# Minibinder mutants against a Corynebacterium DUF488 protein

The target is a DUF488 domain-containing protein from Corynebacterium.

Target sequence: MITTEKIHDQPAEGEGTRILVDRLWPRGVKKATAPVDEWLKGLAPSPELRKDWGHDPARFSEFADRYRSELDERLAAYKDTDTSGDDGDSSGSDSDSEVSQVGEMRDRAASGENIILVFAAKDRVFNHAVVLKAWLDEHTR

Starting binder sequence: MTMKEFVELADDHVKYVNATHKMKPGEIKNDLNNAKDLLIYANLFLDDLEKSGDKSEEAKRYYALLLEKRAQLKKVIKKLQ

A model of the two together, with the target as the first chain:
Amino acid sequence: MITTEKIHDQPAEGEGTRILVDRLWPRGVKKATAPVDEWLKGLAPSPELRKDWGHDPARFSEFADRYRSELDERLAAYKDTDTSGDDGDSSGSDSDSEVSQVGEMRDRAASGENIILVFAAKDRVFNHAVVLKAWLDEHTR
Amino acid sequence: MTMKEFVELADDHVKYVNATHKMKPGEIKNDLNNAKDLLIYANLFLDDLEKSGDKSEEAKRYYALLLEKRAQLKKVIKKLQ
């Protein structure tokens, strides 16, 4: 099950891996006390796309389409590589690779892992974590 | 992200790192990665201003601010490496 959670909210009770999906570390959040298990910034929109969108709700549909395209490209690139044959624990713990992080996240979601996508955006409705959740749900059916 | 939002985030991060006298290894990696990504944004905004040809007083002010933050972020990265 995939859910979203704003990092500044009180963490919901329950099981799940809390994955920060922002490219930049949130203001006012200490690493040591953050309710975040992993920081996978390679899941975030590219810096160019984030800058171009400007957090304009009227342009969210355009942003969402472009972000889905970025995710599609990363997943396709993942499927074209030999990373699935590596049984070592290099599955993105030390890497900011956008390709490996998207592909491995999709695989984890497909395996039934409970995932909480943590975001810092002010807008709880028009943000990238909502788009990412929907994208993962579609690619794990 | 707007230029104003970026300058505020970059300024906060530079001040945080400069004020912190002791960091744990996990905090250093996190703060280094954040500084590197802030540097990417600085270069993107500088490139936008250079390509725009905007000679307004506001554009000149932001250009100077972005150059200053880029230099500060490079120093932060060297400190944390």
């Amino acid at each position: 099950m995939i859910t979203t959670e704003k990092i500044h909210d009180q963490p919901a009770e329950g099981e799940g891996t809390r994955i920060l999906v922002d490219r930049l570390w949130p203001r006012g959040v200490k690493k040591a006390t953050a309710p975040v298990d992993e920081w996978l910034k390679g899941l975030a929109p590219s810096p160019e796309l984030r800058k171009d969108w400007g957090h304009d709700p009227a342009r969210f549909s355009e942003f969402a389409d472009r972000y889905r395209s970025e995710l599609d490209e990363r997943l396709a690139a993942y499927k074209d590589t030999d990373t699935s044959g590596d049984d070592g624990d290099s599955s993105g713990s030390d890497s900011d690779s956008e390709v490996s992080q998207v592909g491995e996240m999709r695989d984890r979601a497909a395996s039934g892992e409970n995932i909480i996508l943590v975001f810092a955006a002010k807008d709880r409705v028009f943000n990238h974590a909502v788009v990412l959740k929907a994208w993962l749900d579609e690619h794990t059916r | 992200m707007t230029m104003k939002e970026f300058v505020e985030l970059a300024d906060d991060h530079v001040k945080y790192v400069n004020a912190t006298h002791k960091m744990k290894p996990g905090e250093i990696k996190n703060d280094l990665n954040n500084a590197k990504d802030l540097l990417i944004y600085a270069n993107l905004f500088l490139d936008d201003l250079e390509k725009s040809g905007d000679k307004s007083e506001e554009a000149k002010r932001y250009y100077a601010l972005l150059l200053e933050k880029r230099a500060q972020l490079k120093k932060v990265i060297k400190k944390l490496q």

All structures and binding effects described here come from computation rather than experiment.

## The contact face of helix 2

Problem: The starting binder is the first baseline. Its Leu44, in helix 2, rests against the target's Pro47, Glu48 and Lys51. What does Leu44Tyr do?

Solution: Predicted affinity falls, so Leu44 stays. The mutant has no reliable bound pose, but a plausible reading is that this helical patch of the target accommodates leucine better than a longer aromatic side chain.

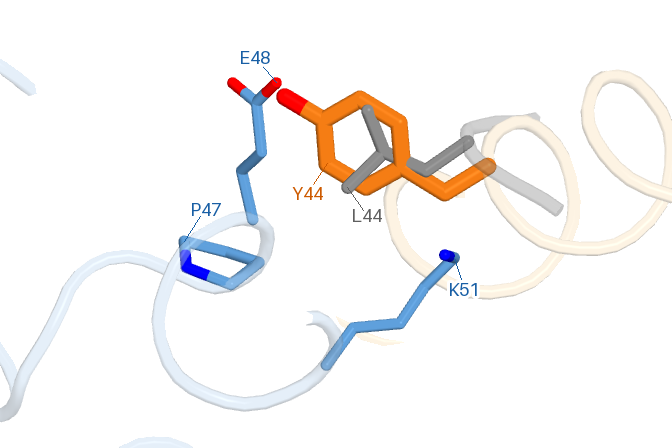
Leu44Tyr is shown with the old side chain in gray, the new one in orange, and target residues Pro47, Glu48 and Lys51 in blue. Each close-up shows one of several predicted models, with close polar atoms joined by dashes; the text counts only contacts that most of the models share.

Problem: The binder's Asn34, in helix 2, hydrogen-bonds to the backbone of the target's Trp25. How does Asn34His fare?

Solution: The mutation is predicted to diminish binding and is dropped. Its contacts are uncertain. Histidine can form hydrogen bonds, but its ring may not present them where the asparagine amide does.

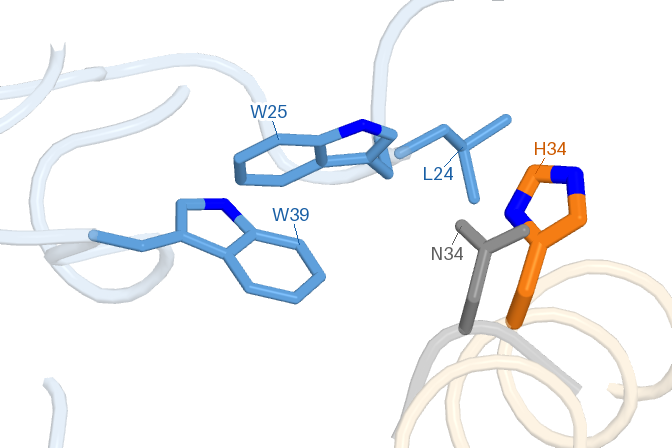
Asn34His is shown with target residues Leu24, Trp25 and Trp39.

Problem: Tyr41, in the binder's helix 2, lies against the target's Leu24 and Pro47. What follows from Tyr41His?

Solution: Predicted affinity falls, and the baseline keeps tyrosine. The mutant cannot be placed with confidence, though a smaller, more polar ring would probably cover these nonpolar residues less well.

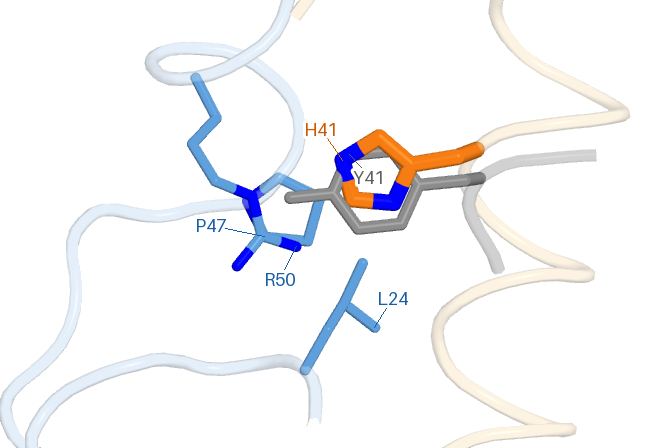
Tyr41His is shown with target residues Leu24, Pro47 and Arg50.

Problem: Back at the binder's Asn34, with its hydrogen bond to the target's Trp25 backbone, what does the nonpolar mutation Asn34Ile do?

Solution: It is predicted to diminish binding, so Asn34 remains. No dependable pose emerges. An isoleucine side chain cannot form hydrogen bonds, and together with the histidine result this suggests that both the shape and the polarity of the amide matter.

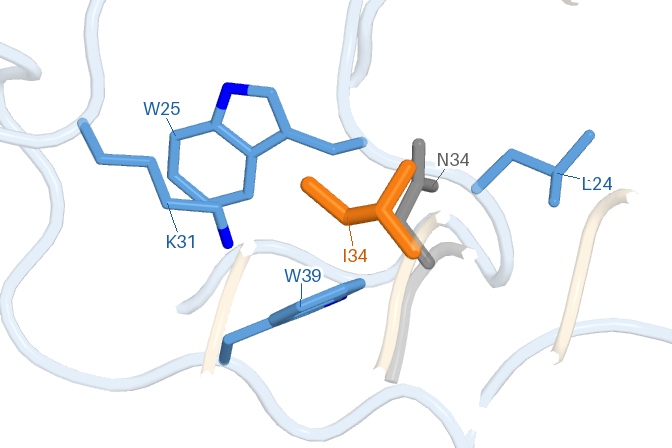
Asn34Ile is shown with target residues Leu24, Trp25, Lys31 and Trp39.

## Around the contact face

Problem: The binder's Lys29, early in helix 2, has no consistent contact with the target. Does Lys29Gln make a difference?

Solution: Predicted affinity falls, and the mutation is set aside. The mutant's placement is uncertain, and the contacts offer no explanation.

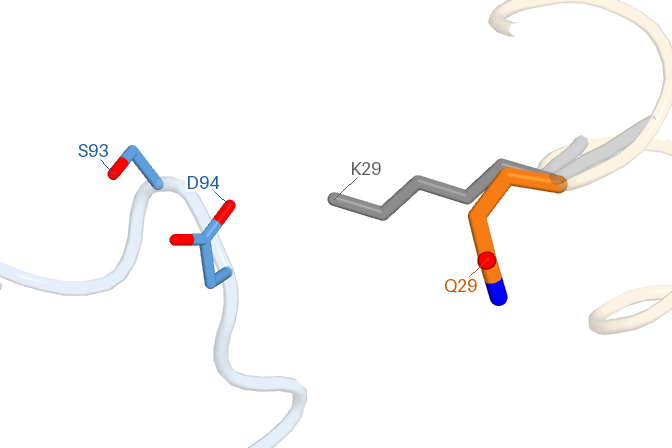
Lys29Gln is laid onto the baseline's pose, with target residues Ser93 and Asp94.

Problem: Neither Phe6 in the binder's helix 1 nor Leu46 in its helix 2 steadily touches the target. What happens when Phe6Ala and Leu46Ile are made together?

Solution: The pair is predicted to boost binding, and this mutant becomes the baseline. Neither new residue makes a lasting target contact, but the binder's Met1 now leans on the target's Arg50 instead of Leu24. A change in the binder's internal packing could be responsible, though neither mutation can be credited alone.

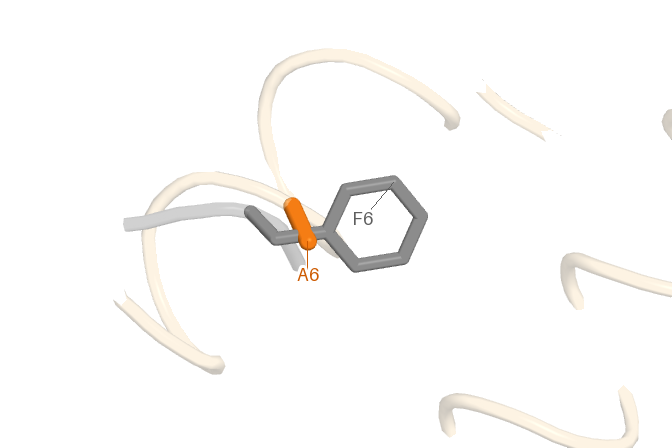
Phe6Ala is shown with no target residue near enough to draw.

## Charged residues and their neighbors

Problem: The binder's Asp37, in helix 2, lies against the target's Arg23 and forms salt bridges with both Arg23 and Lys41. What is the effect of Asp37Asn?

Solution: Predicted affinity falls, leaving the baseline as it is. The bound arrangement is unclear. Asparagine is about the size of aspartate but neutral, so the loss of charge beside two basic residues is the likely cause.

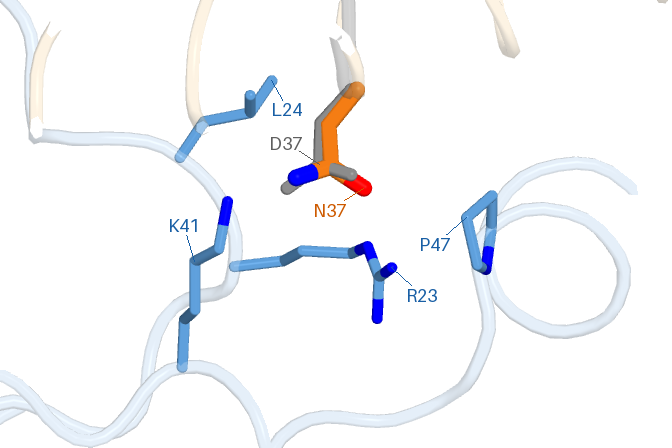
Asp37Asn is laid onto the baseline's pose, with target residues Arg23, Leu24, Lys41 and Pro47.

Problem: The binder's Glu8 in helix 1 and Asp31 in helix 2 both lack a regular partner on the target. How does a mutant with Glu8Asp and Asp31Gln compare?

Solution: Predicted affinity falls sharply, and neither mutation is kept. There is no trustworthy pose, and contacts do not account for the loss. Removing a negative charge near a basic surface might matter, as might aspartate's weaker tendency to form helices, but the two mutations cannot be separated.

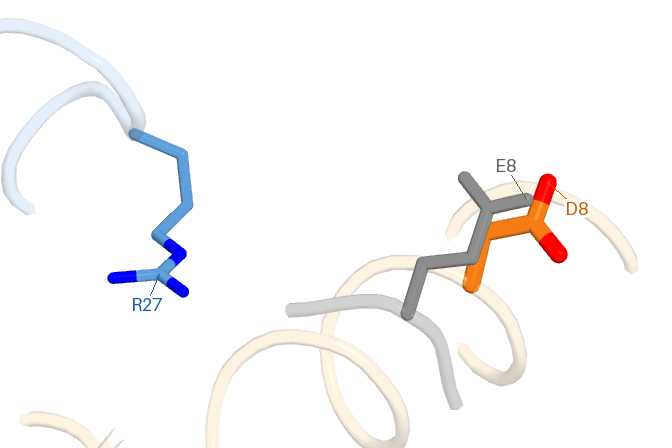
Glu8Asp is shown with target residue Arg27.

Problem: Phe45, in the binder's helix 2, sits against the target's Lys51. What does Phe45Ile do?

Solution: This mutation is predicted to diminish binding, so Phe45 stays. The new contacts cannot be assigned reliably. A flat ring may cover the lysine's long hydrocarbon stem better than the shorter, branched isoleucine does.

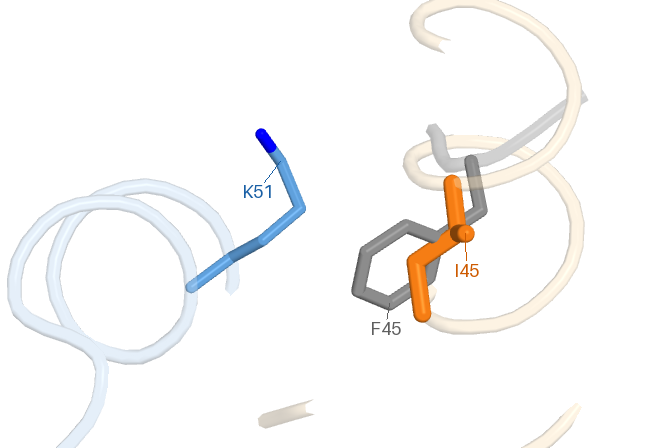
Phe45Ile is shown with target residue Lys51.

Problem: The binder's Asp37 still pairs with the target's Arg23 and Lys41. What happens with Asp37Ile?

Solution: Predicted affinity falls steeply, and the baseline is unchanged. The mutant has no well-defined pose. Isoleucine removes both the charge and the capacity for hydrogen bonding, which may explain why it costs more than asparagine.

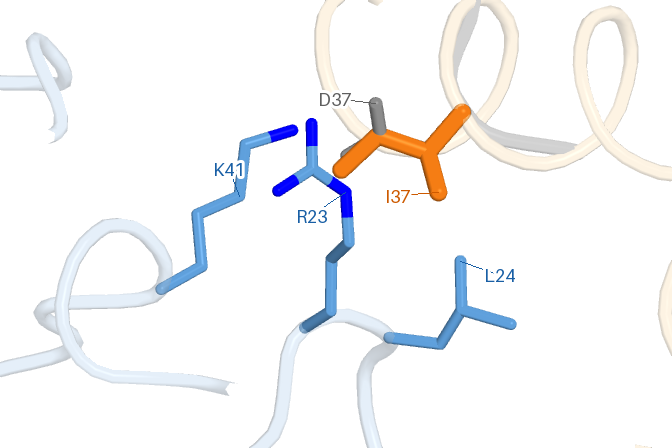
Asp37Ile is laid onto the baseline's pose, with target residues Arg23, Leu24 and Lys41.

## The start of helix 2 and the preceding loop

Problem: In the current baseline, the binder's Lys29 still has no steady target partner. What does Lys29Tyr do?

Solution: Predicted affinity rises, and Tyr29 joins Ala6 and Ile46 in the baseline. The tyrosine makes no persistent target contact in this mutant. Elsewhere, the binder's Asn34 gains contact with the target's Leu24, while the binder's Asp37 loses its close packing against the target's Arg23. Because glutamine did not help here, simply removing the positive charge is an unlikely explanation. The ring may instead influence how the helix settles on the target.

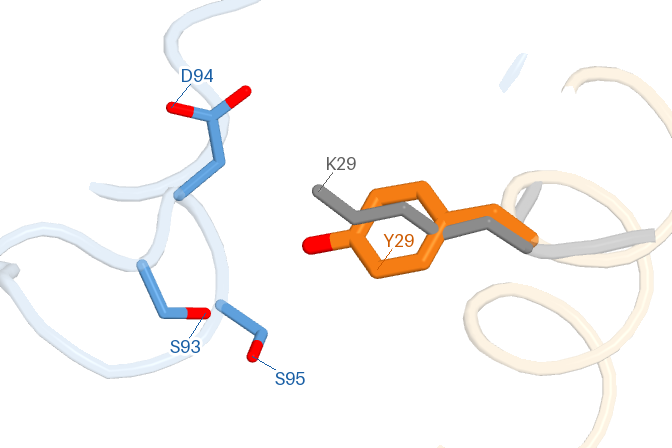
Lys29Tyr is shown with the previous binder laid onto the new pose, alongside target residues Ser93, Asp94 and Ser95.

Problem: The binder's Lys24 lies in the loop before helix 2 and does not consistently touch the target. How does Lys24Ser fare?

Solution: It is predicted to boost binding and is carried forward. Ser24 has no steady target contact either, but the binder's Asn33 now meets the target's Trp39, and the binder's Asp37 again nestles against the target's Arg23. The effect is probably indirect, perhaps through a change in loop shape or less positive charge near a basic site.

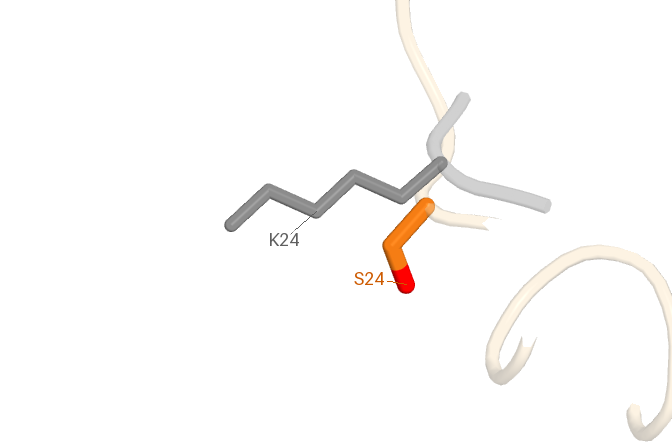
Lys24Ser is shown with no target residue near enough to draw.

## Helix 2 against the target's helices and loops

Problem: The binder's Leu44 continues to touch the target's Pro47, Glu48 and Lys51. What follows from Leu44Trp?

Solution: Predicted affinity falls a long way, so leucine is retained. Tryptophan touches the same target residues, and the binder's Asp31 gains a salt bridge with the target's Lys31. However, the binder's Asn33 loses its contact with the target's Trp39 and its hydrogen bond to Lys41, and the binder's Asn34 no longer rests against the target's Trp25. Taken with Leu44Tyr, this suggests that a bulky ring here disturbs the fit further along the helix.

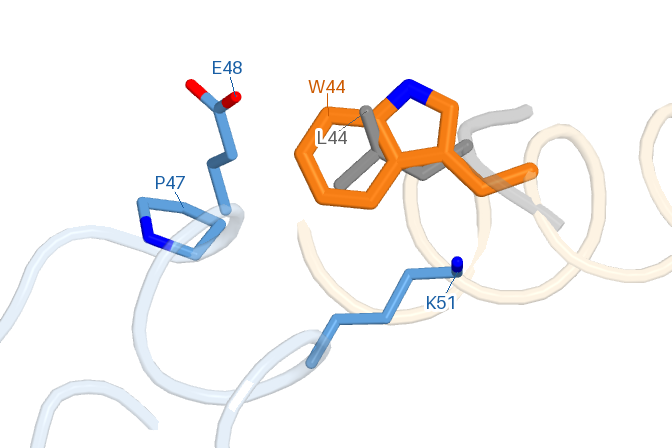
Leu44Trp is shown with target residues Pro47, Glu48 and Lys51.

Problem: Leu38, in the binder's helix 2, makes a nonpolar contact with the target's Leu24. What does Leu38Trp do?

Solution: The mutation is predicted to diminish binding greatly and is discarded. No convincing pose is found. The indole ring may be too large for the space that leucine fills.

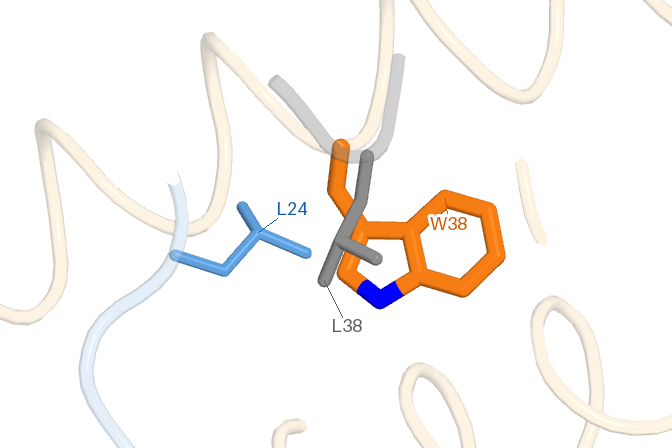
Leu38Trp is shown with target residue Leu24.

Problem: The binder's Asp37 touches the target's Arg23 and forms salt bridges with it and with Lys41. How does Asp37Glu compare?

Solution: Predicted affinity rises, and Glu37 enters the baseline. It keeps the contact and salt bridge with the target's Arg23 and also reaches Leu24, but gives up the bridge to Lys41. The binder's Asn33 gains a hydrogen bond to the target's Arg23 backbone, while the binder's Asp12 loses its contact and salt bridge with the target's Arg27. Given the asparagine and isoleucine results, this position appears to need a negative charge, with glutamate's extra carbon probably improving the packing.

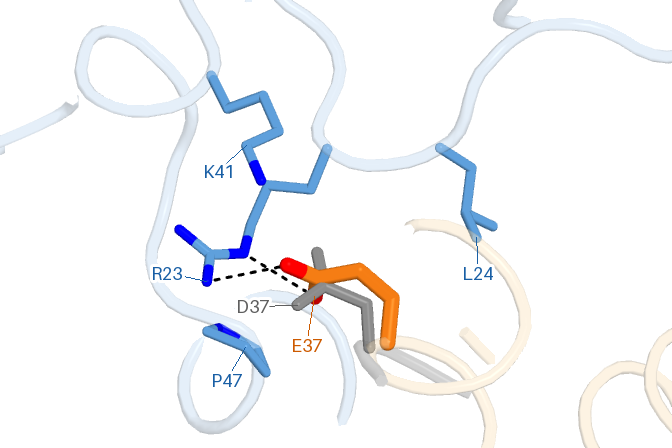
Asp37Glu is shown with target residues Arg23, Leu24, Lys41 and Pro47.

Problem: The binder's Asn30, early in helix 2, now lies against the target's Trp25. What is the effect of Asn30Asp?

Solution: Predicted affinity falls sharply, so Asn30 stays. Aspartate keeps the Trp25 contact and adds both packing and a salt bridge with the target's Lys31, so the contacts alone do not explain the result. One possibility is that shielding a charge from water beside tryptophan costs more than the salt bridge returns.

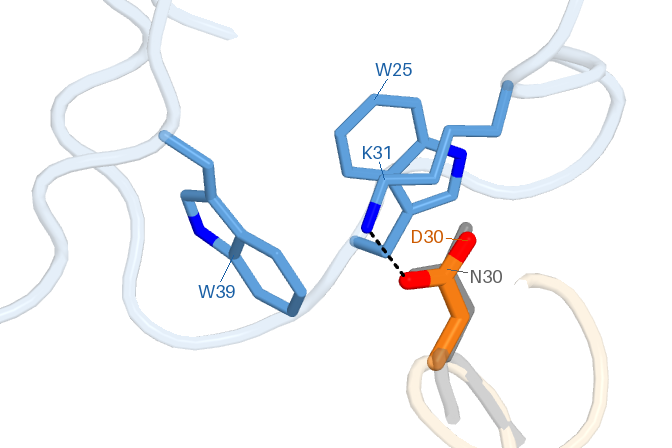
Asn30Asp is shown with target residues Trp25, Lys31 and Trp39.

## The whole interface

The best design of the series carries Phe6Ala, Lys24Ser, Lys29Tyr, Asp37Glu and Leu46Ile. Its predicted affinity is far above that of the starting binder, and its interface is modelled with confidence.

Final binder sequence: MTMKEAVELADDHVKYVNATHKMSPGEIYNDLNNAKELLIYANLFIDDLEKSGDKSEEAKRYYALLLEKRAQLKKVIKKLQ

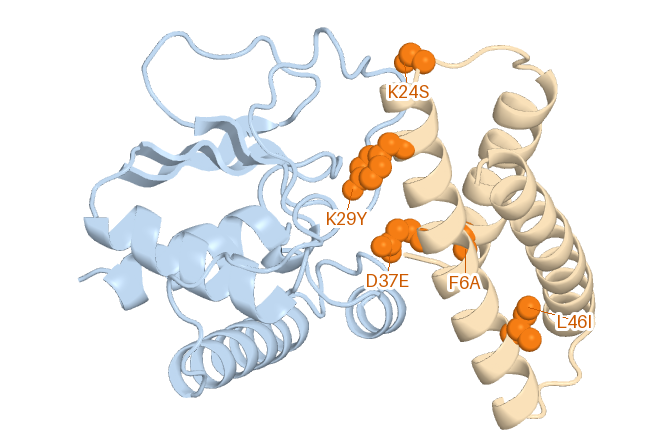
The final complex is shown with the target in pale blue, the binder in pale orange, and side chains that differ from the start as orange spheres.

The predictions favor a binder whose helix 2 offers a polar stretch followed by a largely nonpolar one. In the polar stretch, they favor an acid at position 37, preferably glutamate, facing the target's Arg23. They also favor asparagine at position 30, beside the target's Trp25, and at position 34, bonded to that residue's backbone. Between them, the binder's Asn33 hydrogen-bonds to the target's Lys41 and to the backbone of its Arg23.

In the nonpolar stretch, leucine suits position 38, against the target's Leu24, and position 44, against its Pro47, Glu48 and Lys51. The binder's Tyr41 covers the target's Pro47, Arg50 and Lys51, and that lysine also meets the binder's Phe45 ring and Asp48 charge. Outside these stretches, the predictions favor the binder's Ser24, Ala6 together with Ile46, and Tyr29, which touches the target's Trp39 in the final complex.

They disfavor large rings at binder positions 38 and 44, histidine at 41, isoleucine at 45, loss of the amide at 34, a neutral residue at 37, glutamine at 29, and Glu8Asp combined with Asp31Gln. They also disfavor aspartate at 30, even though it adds a salt bridge.